# Changing a nanobody's contacts on a minor tail protein, one mutant at a time

The target was a minor tail protein from Mycobacteriaceae, and the sequence shown may be only one domain of it. The binder was a nanobody, a single antibody domain that usually grips with three loops, CDR1 to CDR3. No molecule described here was made or assayed; structures and binding effects alike are computed predictions.

Target sequence: MSLDETYVATRRQLRGVAESLIAGPQYRATGTIRLAVRPDGFAGVAVPLAVHGTQLVWPDGAAALAGPVGALADAAGVAPGPPEGVYDVVDPLPVDAALDVDATVADWLYRSHYAGGHAIKTVLPEAHPVLWPEHFDVAATEDEVNYGVSAGDDYHPTPYAYVGPWTERTGPFWNAPFGAVRPLDAAHDVDELAAQITEFFQQGRREL

Starting design: EVQLVESGGGLVQAGGSLRLSCVASGITHAMAFMAWYRQPPGNERDWVATISHFDKQDADSVKGRFTVSRDNAKNTLYLQMNSLEPEDTATYYCWDWWVYIWGQGTLVTVSS

Structure prediction before any mutation:
Amino acid sequence: MSLDETYVATRRQLRGVAESLIAGPQYRATGTIRLAVRPDGFAGVAVPLAVHGTQLVWPDGAAALAGPVGALADAAGVAPGPPEGVYDVVDPLPVDAALDVDATVADWLYRSHYAGGHAIKTVLPEAHPVLWPEHFDVAATEDEVNYGVSAGDDYHPTPYAYVGPWTERTGPFWNAPFGAVRPLDAAHDVDELAAQITEFFQQGRREL
Amino acid sequence: EVQLVESGGGLVQAGGSLRLSCVASGITHAMAFMAWYRQPPGNERDWVATISHFDKQDADSVKGRFTVSRDNAKNTLYLQMNSLEPEDTATYYCWDWWVYIWGQGTLVTVSS
């Protein structure tokens, strides 16, 4: 399996965990689907659940992101399932799916998200970057422009930064249907990624 | 050894204010990702407010009345509670997402 295929498989599993084991239960308990990035994973904001590396962690324990989703949910004491009535759920993680999160590409995903949050805060100090379960991106909006880092999707399968103005732009910088994108490199550490994303966001602001 | 110690609870009349503190010791990280929860007598532990690396959020039931903040120089998380109601009566706990531990709790009693 290629690096990209391994990444896509792990990304889908992590997004499913974020949506069905954290955001959904959190929404049912508190009314919010918002998640927060970590240097080494991500977490709920209102429930004490986190992904740390290749583990799901809660107050009284931890379990590997491996084997059946339903078993993991039982161990953590959560009722799995996406938040309903908030967005159109696409490709939800089945409870009988077998998790097998790859540590190396998961770390690339986490570094990309965290670097994105840092870059957003650097360029937009008053913004409040949020990790969203629907598209699995860390993002903020200022003056009708979206700034973010996606973990990947049908447009581009691996992590990328984006600048997405609500009003269409033209020009060589605006290289995607929804604005501008810059793919992120697995070989770069979190500081290198944060600097590159910051520079990309600054360029986007100049091109608006 | 990492410890979280809450303080500042007590008896207060409805409409009053309290400021809770959670002091962390034995940590080597910033208090970047922490929360307050509360457990009313005979009930489950409910989320109150979170301060994360890049954001802060609070429960609808306390929005506008409670404010979470932190002082990293003192390794202290705060909860400013204003316009207290009898329904706010609970043991209040802080939670740390870096080390995944709870404090021992501090009791707040709001009388009519």

Residues are numbered sequentially along each chain, not by an antibody scheme. In the starting model, the binder lay across target strands and loops around A36–P48, with CDR2 reaching a helix at Y114–K121. In CDR1, F33 sat against A36, R38 and A43. In CDR2, T50 and Q57 met V45, H53 met Y114, F54 lay among V37, Y114, G117, H118, K121 and P129, and D55 met H128. In CDR3, W95 and W97 touched P48, W98 touched P39, and Y100 touched R38 and V57. Framework residues Y37, W47 and W102 also made contact. Each mutant below was compared with the working design, meaning the best so far.

1. The predicted binding outcome for D55→K, with the working design as the point of comparison, was a large loss. The binder's D55, in CDR2, had hydrogen-bonded to target H128. With K55 the model settled on no reliable placement, so no new contacts could be read. Replacing a negative charge with a positive one beside a histidine may have been unfavorable. The starting design remained the working design.

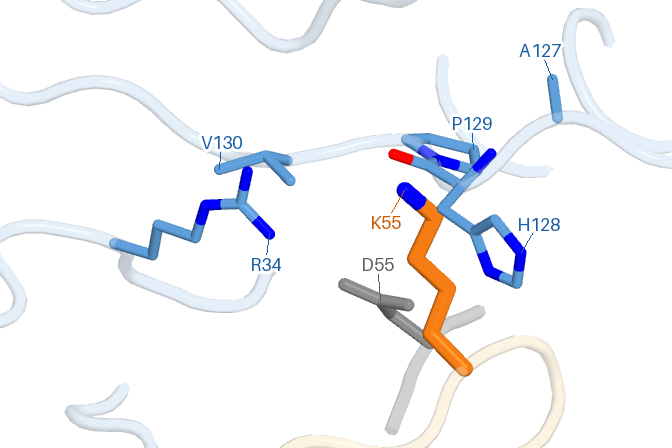
Close-up of D55→K laid onto the earlier pose, with the old side chain gray, the new one orange and target residues R34, A127, H128, P129 and V130 blue. The close-ups each come from a single predicted structure, whose polar contacts are dashed; the text follows the consensus of the predictions, so the two can differ.

2. Scored the F54→R mutant; predicted verdict: strongly detrimental. The binder's F54, in CDR2, had nestled among V37, Y114, G117, H118, K121 and P129 of the target. R54 gave no trustworthy pose. A likely reason is that a charged, flexible chain replaced a nonpolar ring, with the target's own positive K121 nearby. The working design was unchanged.

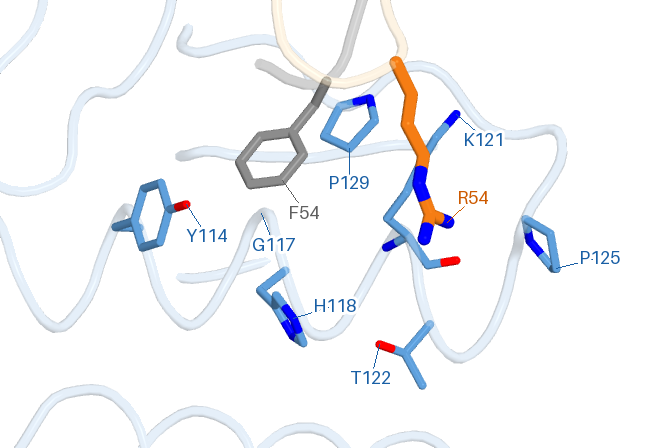
Close-up of F54→R laid onto the earlier pose, with target residues including Y114, G117, H118, K121 and P129.

3. The short version for F54→Y: likely much worse binding. This mutation kept the aromatic ring at position 54 and added a hydroxyl, yet the model again lacked a dependable pose. The extra polar group may have been poorly tolerated where F54 had packed, though the contacts could not confirm it. F54 stayed.

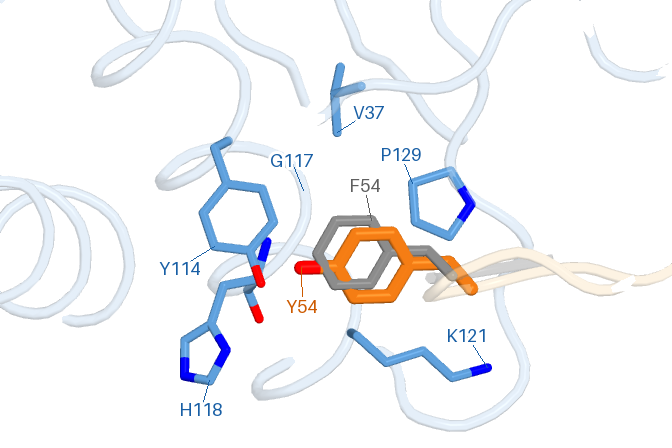
Close-up of F54→Y, with target residues V37, Y114, G117, H118, K121 and P129.

4. Mutant F54→L, scored against the target: a large predicted loss in affinity. Leucine is nonpolar like F54 but smaller, and it has no aromatic ring. It probably filled the space between the target's strand and helix less well, although the uncertain pose left its contacts unreadable. The working design still carried F54.

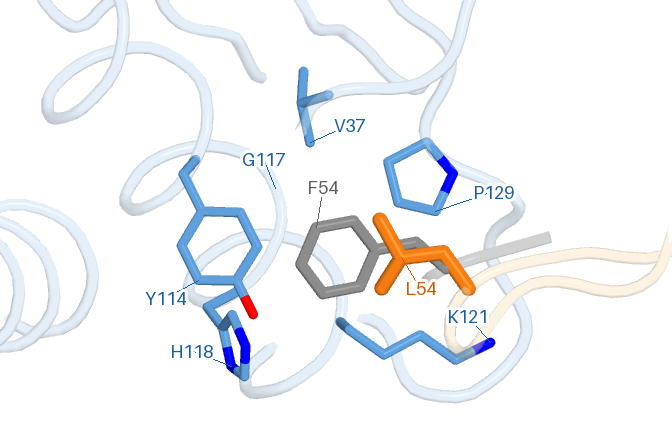
Close-up of F54→L in the starting design, with target residues V37, Y114, G117, H118, K121 and P129.

5. The double mutation S52→D/F54→L was predicted to make binding much weaker. The binder's S52, also in CDR2, had made only marginal contact with target A36, while F54 had the broad contacts already described. No firm pose emerged for the pair. Loss of the aromatic ring may have contributed, as F54→L alone had also scored far worse, but the effect of D52 could not be separated. Neither mutation was kept.

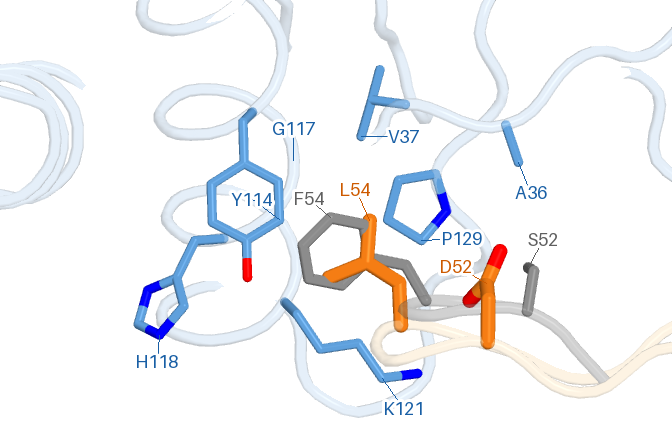
Close-up of S52→D/F54→L, with target residues A36, V37, Y114, G117, H118, K121 and P129.

6. The predicted binding outcome for W98→D, with the working design as the point of comparison, was a gain. The binder's W98, in CDR3, had rested against target P39. D98 gave up that contact and formed a salt bridge with target R38. Pairing opposite charges probably outweighed the lost tryptophan packing. D98 was carried forward into the working design.

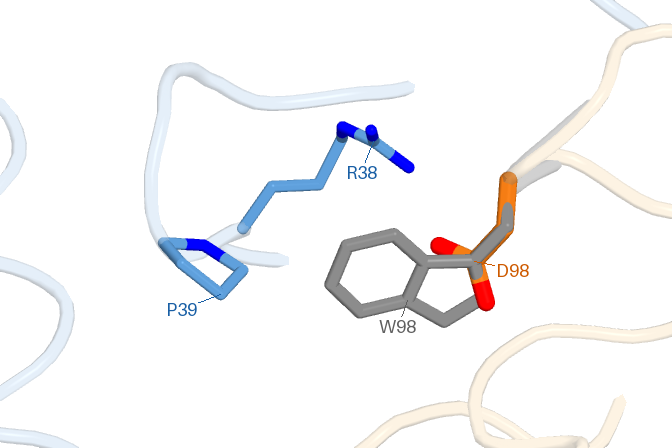
Close-up of W98→D, with target residues R38 and P39.

7. Scored the W97→H mutant; predicted verdict: inconsequential. The binder's W97, in CDR3, had packed against A43, V45 and P48, while its backbone hydrogen-bonded to R38. H97 kept the backbone bond and the P48 contact, and its side chain gained hydrogen bonds to the backbone of G44 and V47. It lost the packing on A43 and V45, and the binder's Y37 lost its hydrogen bond to the backbone of A46. New polar contacts may roughly have paid for the lost ones. W97 stayed in the working design.

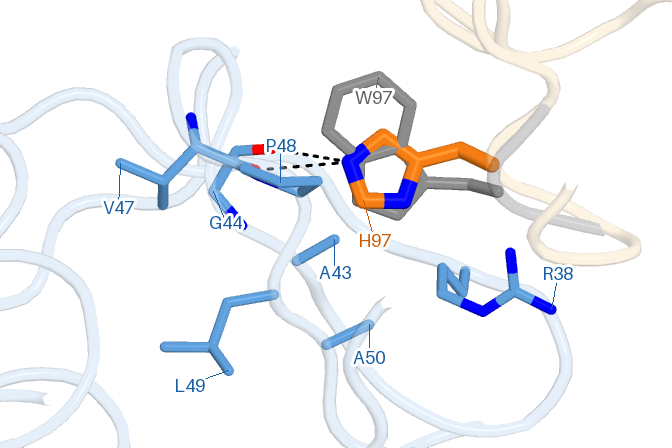
Close-up of W97→H, with target residues R38, A43, G44, V47, P48, L49 and A50.

8. The short version for F54→L, now alongside D98: likely much worse binding. This time the contacts could be read. L54 still touched G117, H118 and P129, but it no longer reached V37, Y114 or K121. The smaller side chain probably left part of the site uncovered. F54 was retained.

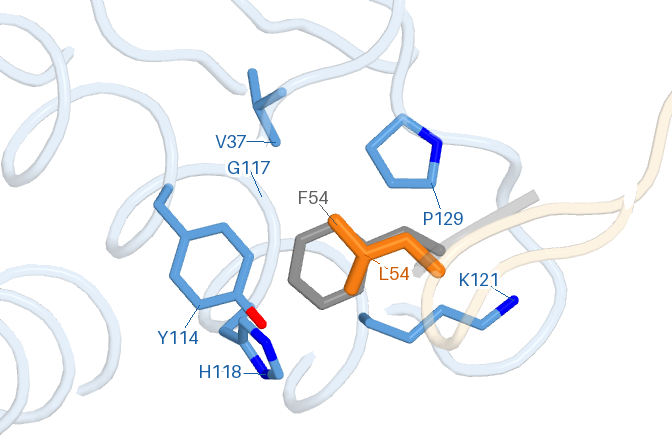
Close-up of F54→L alongside D98, with target residues V37, Y114, G117, H118, K121 and P129.

9. Mutant F54→D, scored against the target: a large predicted loss in affinity. All of F54's packing disappeared, and D54 held no lasting contact with the target, not even with positively charged K121. A short, charged side chain was probably a poor substitute for a large nonpolar ring. The working design kept F54.

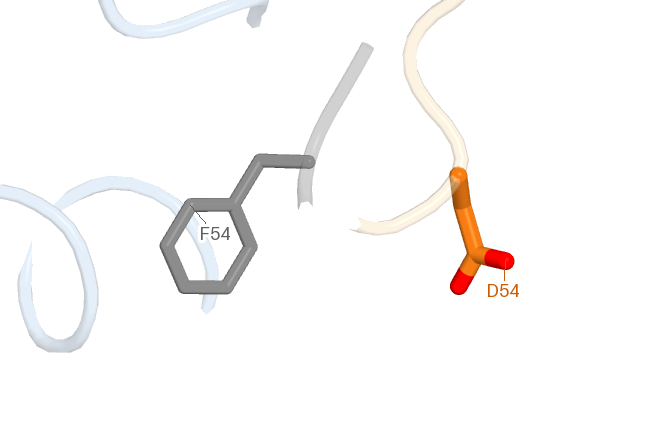
Close-up of F54→D with the old binder laid onto the new pose, where no target residue lies close enough to be drawn.

10. F54→Y, in the D98 background, was predicted to make binding much weaker. Y54 kept every packing contact of F54 and added hydrogen bonds to the backbone of Y114 and H118. Elsewhere, the binder's Y100 gained a hydrogen bond and packing with H52. These contacts do not explain the loss; a hidden cost of placing the polar hydroxyl there is only a possibility. F54 remained.

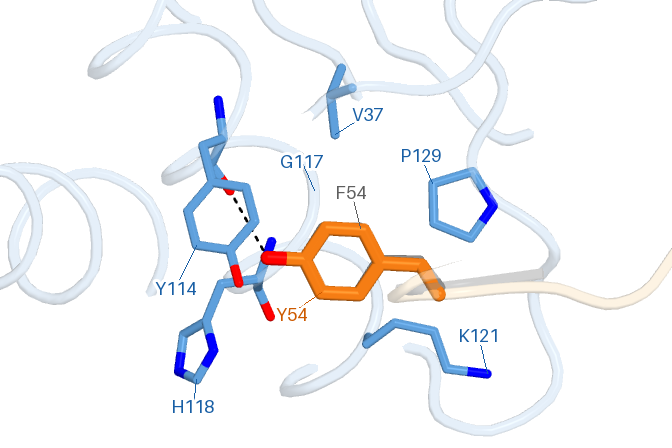
Close-up of F54→Y alongside D98, with target residues V37, Y114, G117, H118, K121 and P129.

11. The predicted binding outcome for F33→Q, with the working design as the point of comparison, was a gain. The binder's F33, in CDR1, had packed against A36, R38 and A43. Q33 exchanged this for hydrogen bonds to R38 and to the backbone of G44, while the binder's H53 newly packed against R38. A polar side chain probably suited the polar groups available there. Q33 joined D98 in the working design.

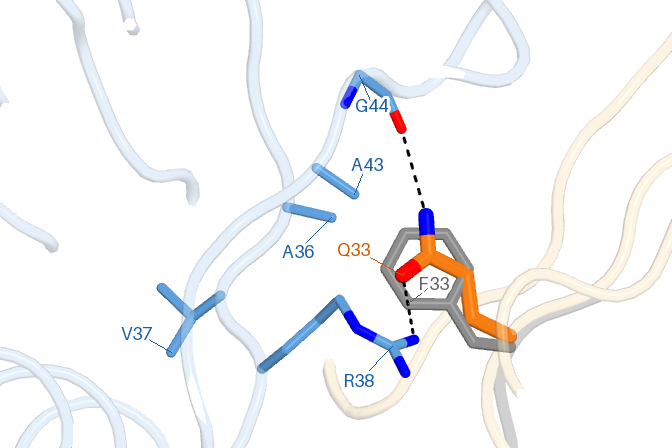
Close-up of F33→Q, with target residues A36, V37, R38, A43 and G44.

12. Scored the M31→D/D55→I mutant; predicted verdict: beneficial. In CDR1, M31 had made no lasting contact, whereas D31 hydrogen-bonded to target Y114. In CDR2, D55 gave up its bond to H128, and I55 packed against V45 instead. Elsewhere, the binder's H53 moved its packing from R38 to K121, Q57 gained a hydrogen bond to T32, and W97 gained one to the backbone of V47. Q33 lost its bond to R38, and W47 its bond to the backbone of V45. Nonpolar packing by I55 may have helped, but the two mutations' shares cannot be separated. Both were carried forward.

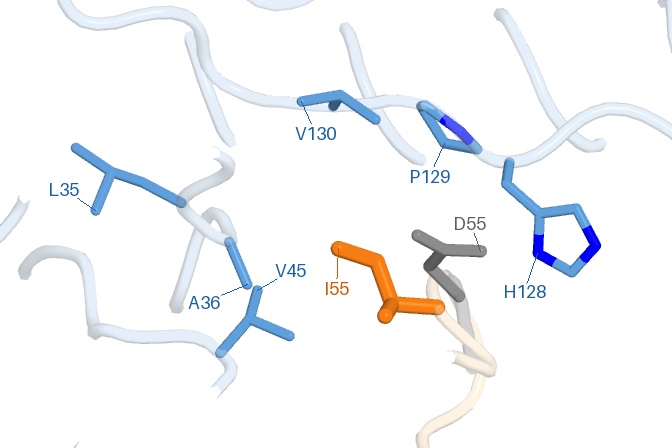
Close-up of the D55→I part of M31→D/D55→I, with target residues L35, A36, V45, H128, P129 and V130.

13. The short version for D98→E: likely no change in binding. D98 and E98 both formed a salt bridge with target R38. Because they carry the same charge, the slightly longer side chain probably made little difference. D98 stayed in the working design.

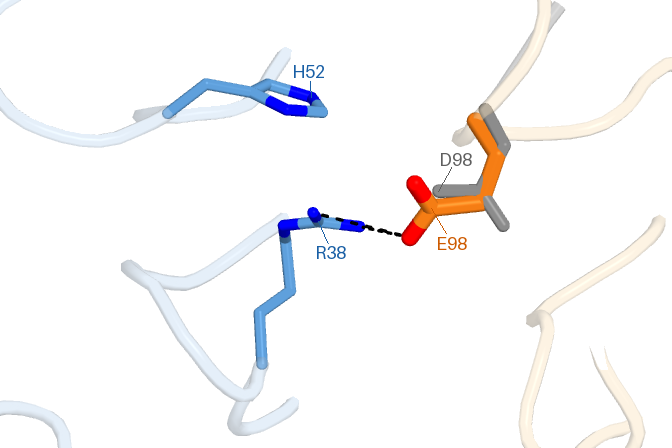
Close-up of D98→E, with target residues R38 and H52.

14. Mutant D31→N/D98→E, scored against the target: no predicted change in affinity. N31 lost the hydrogen bond to Y114 and only grazed H118, while E98 preserved the salt bridge with R38. The binder's Y100 also gained a hydrogen bond and packing with H52, which may have offset the loss at position 31. Neither mutation was adopted.

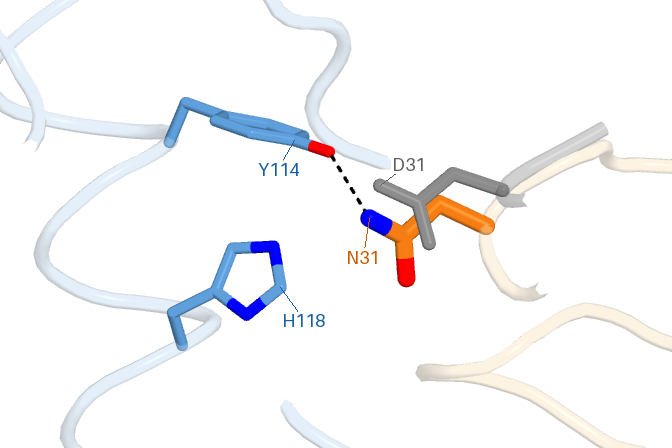
Close-up of the D31→N part of D31→N/D98→E, with target residues Y114 and H118.

15. F54→R/I55→L was predicted to make binding much weaker. F54 had kept its broad packing and also made a backbone hydrogen bond to H128, while I55 had packed against V45. In the mutant, the whole pose shifted, R54 and L55 had only slight contact with H128, and the binder's W102 lost its packing on P48. Putting a charged chain in place of the F54 ring probably contributed; the share due to L55 is unknown. The working design was left as it stood.

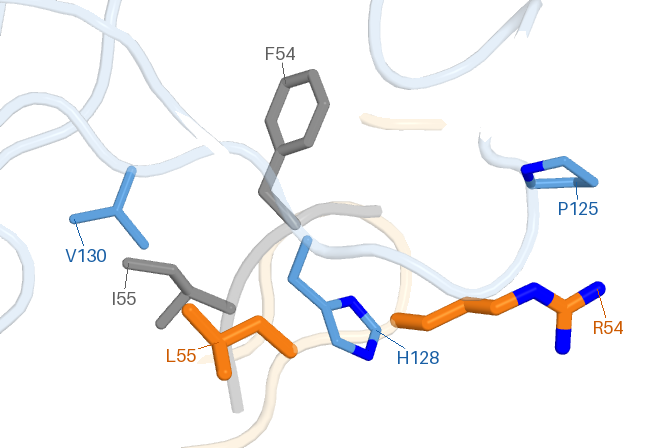
Close-up of F54→R/I55→L with the old binder laid onto the new pose, with target residues P125, H128 and V130.

The overall best was therefore the starting design with M31→D, F33→Q, D55→I and W98→D. Its binding was predicted to be far better than that of the starting design, and its modelled interface was confident.

Final design: EVQLVESGGGLVQAGGSLRLSCVASGITHADAQMAWYRQPPGNERDWVATISHFIKQDADSVKGRFTVSRDNAKNTLYLQMNSLEPEDTATYYCWDWDVYIWGQGTLVTVSS

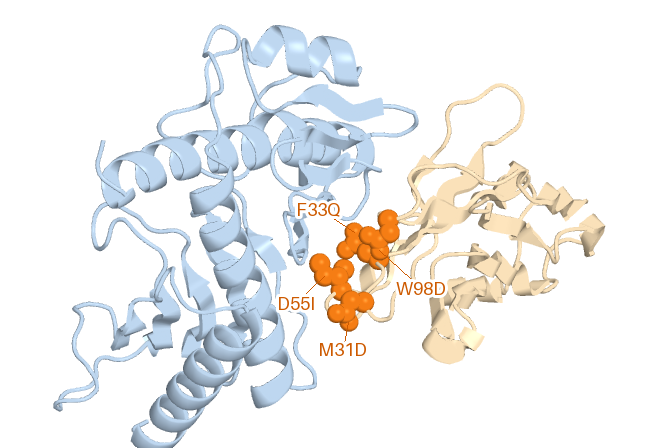
The whole final complex, with the target pale blue, the binder pale orange and the side chains that differ from the start shown as orange spheres.

**What this target wants from a binder**

The predictions favor phenylalanine at position 54, set among V37, Y114, G117, H118, K121 and P129. Leucine, tyrosine, aspartate and arginine all scored far worse there, alone or in combination. Tyrosine's failure warns that keeping the contacts is not always enough.

At position 98, the predictions favor an acidic side chain facing R38, with aspartate and glutamate about equal. At position 33, polar glutamine was favored over phenylalanine, with its bond to the backbone of G44 persisting in the final model. Position 97 accepted tryptophan or histidine.

The lessons at positions 31 and 55 are less certain. D31 and I55 improved the prediction together, but neither was scored alone. Asparagine at 31 cost nothing visible when paired with E98, so the bond to Y114 may not be essential. Lysine at 55 is best avoided.

W95 and W102 packed against P48 and P59 in the final model, which suggests a role for broad aromatic side chains there, but neither position was varied.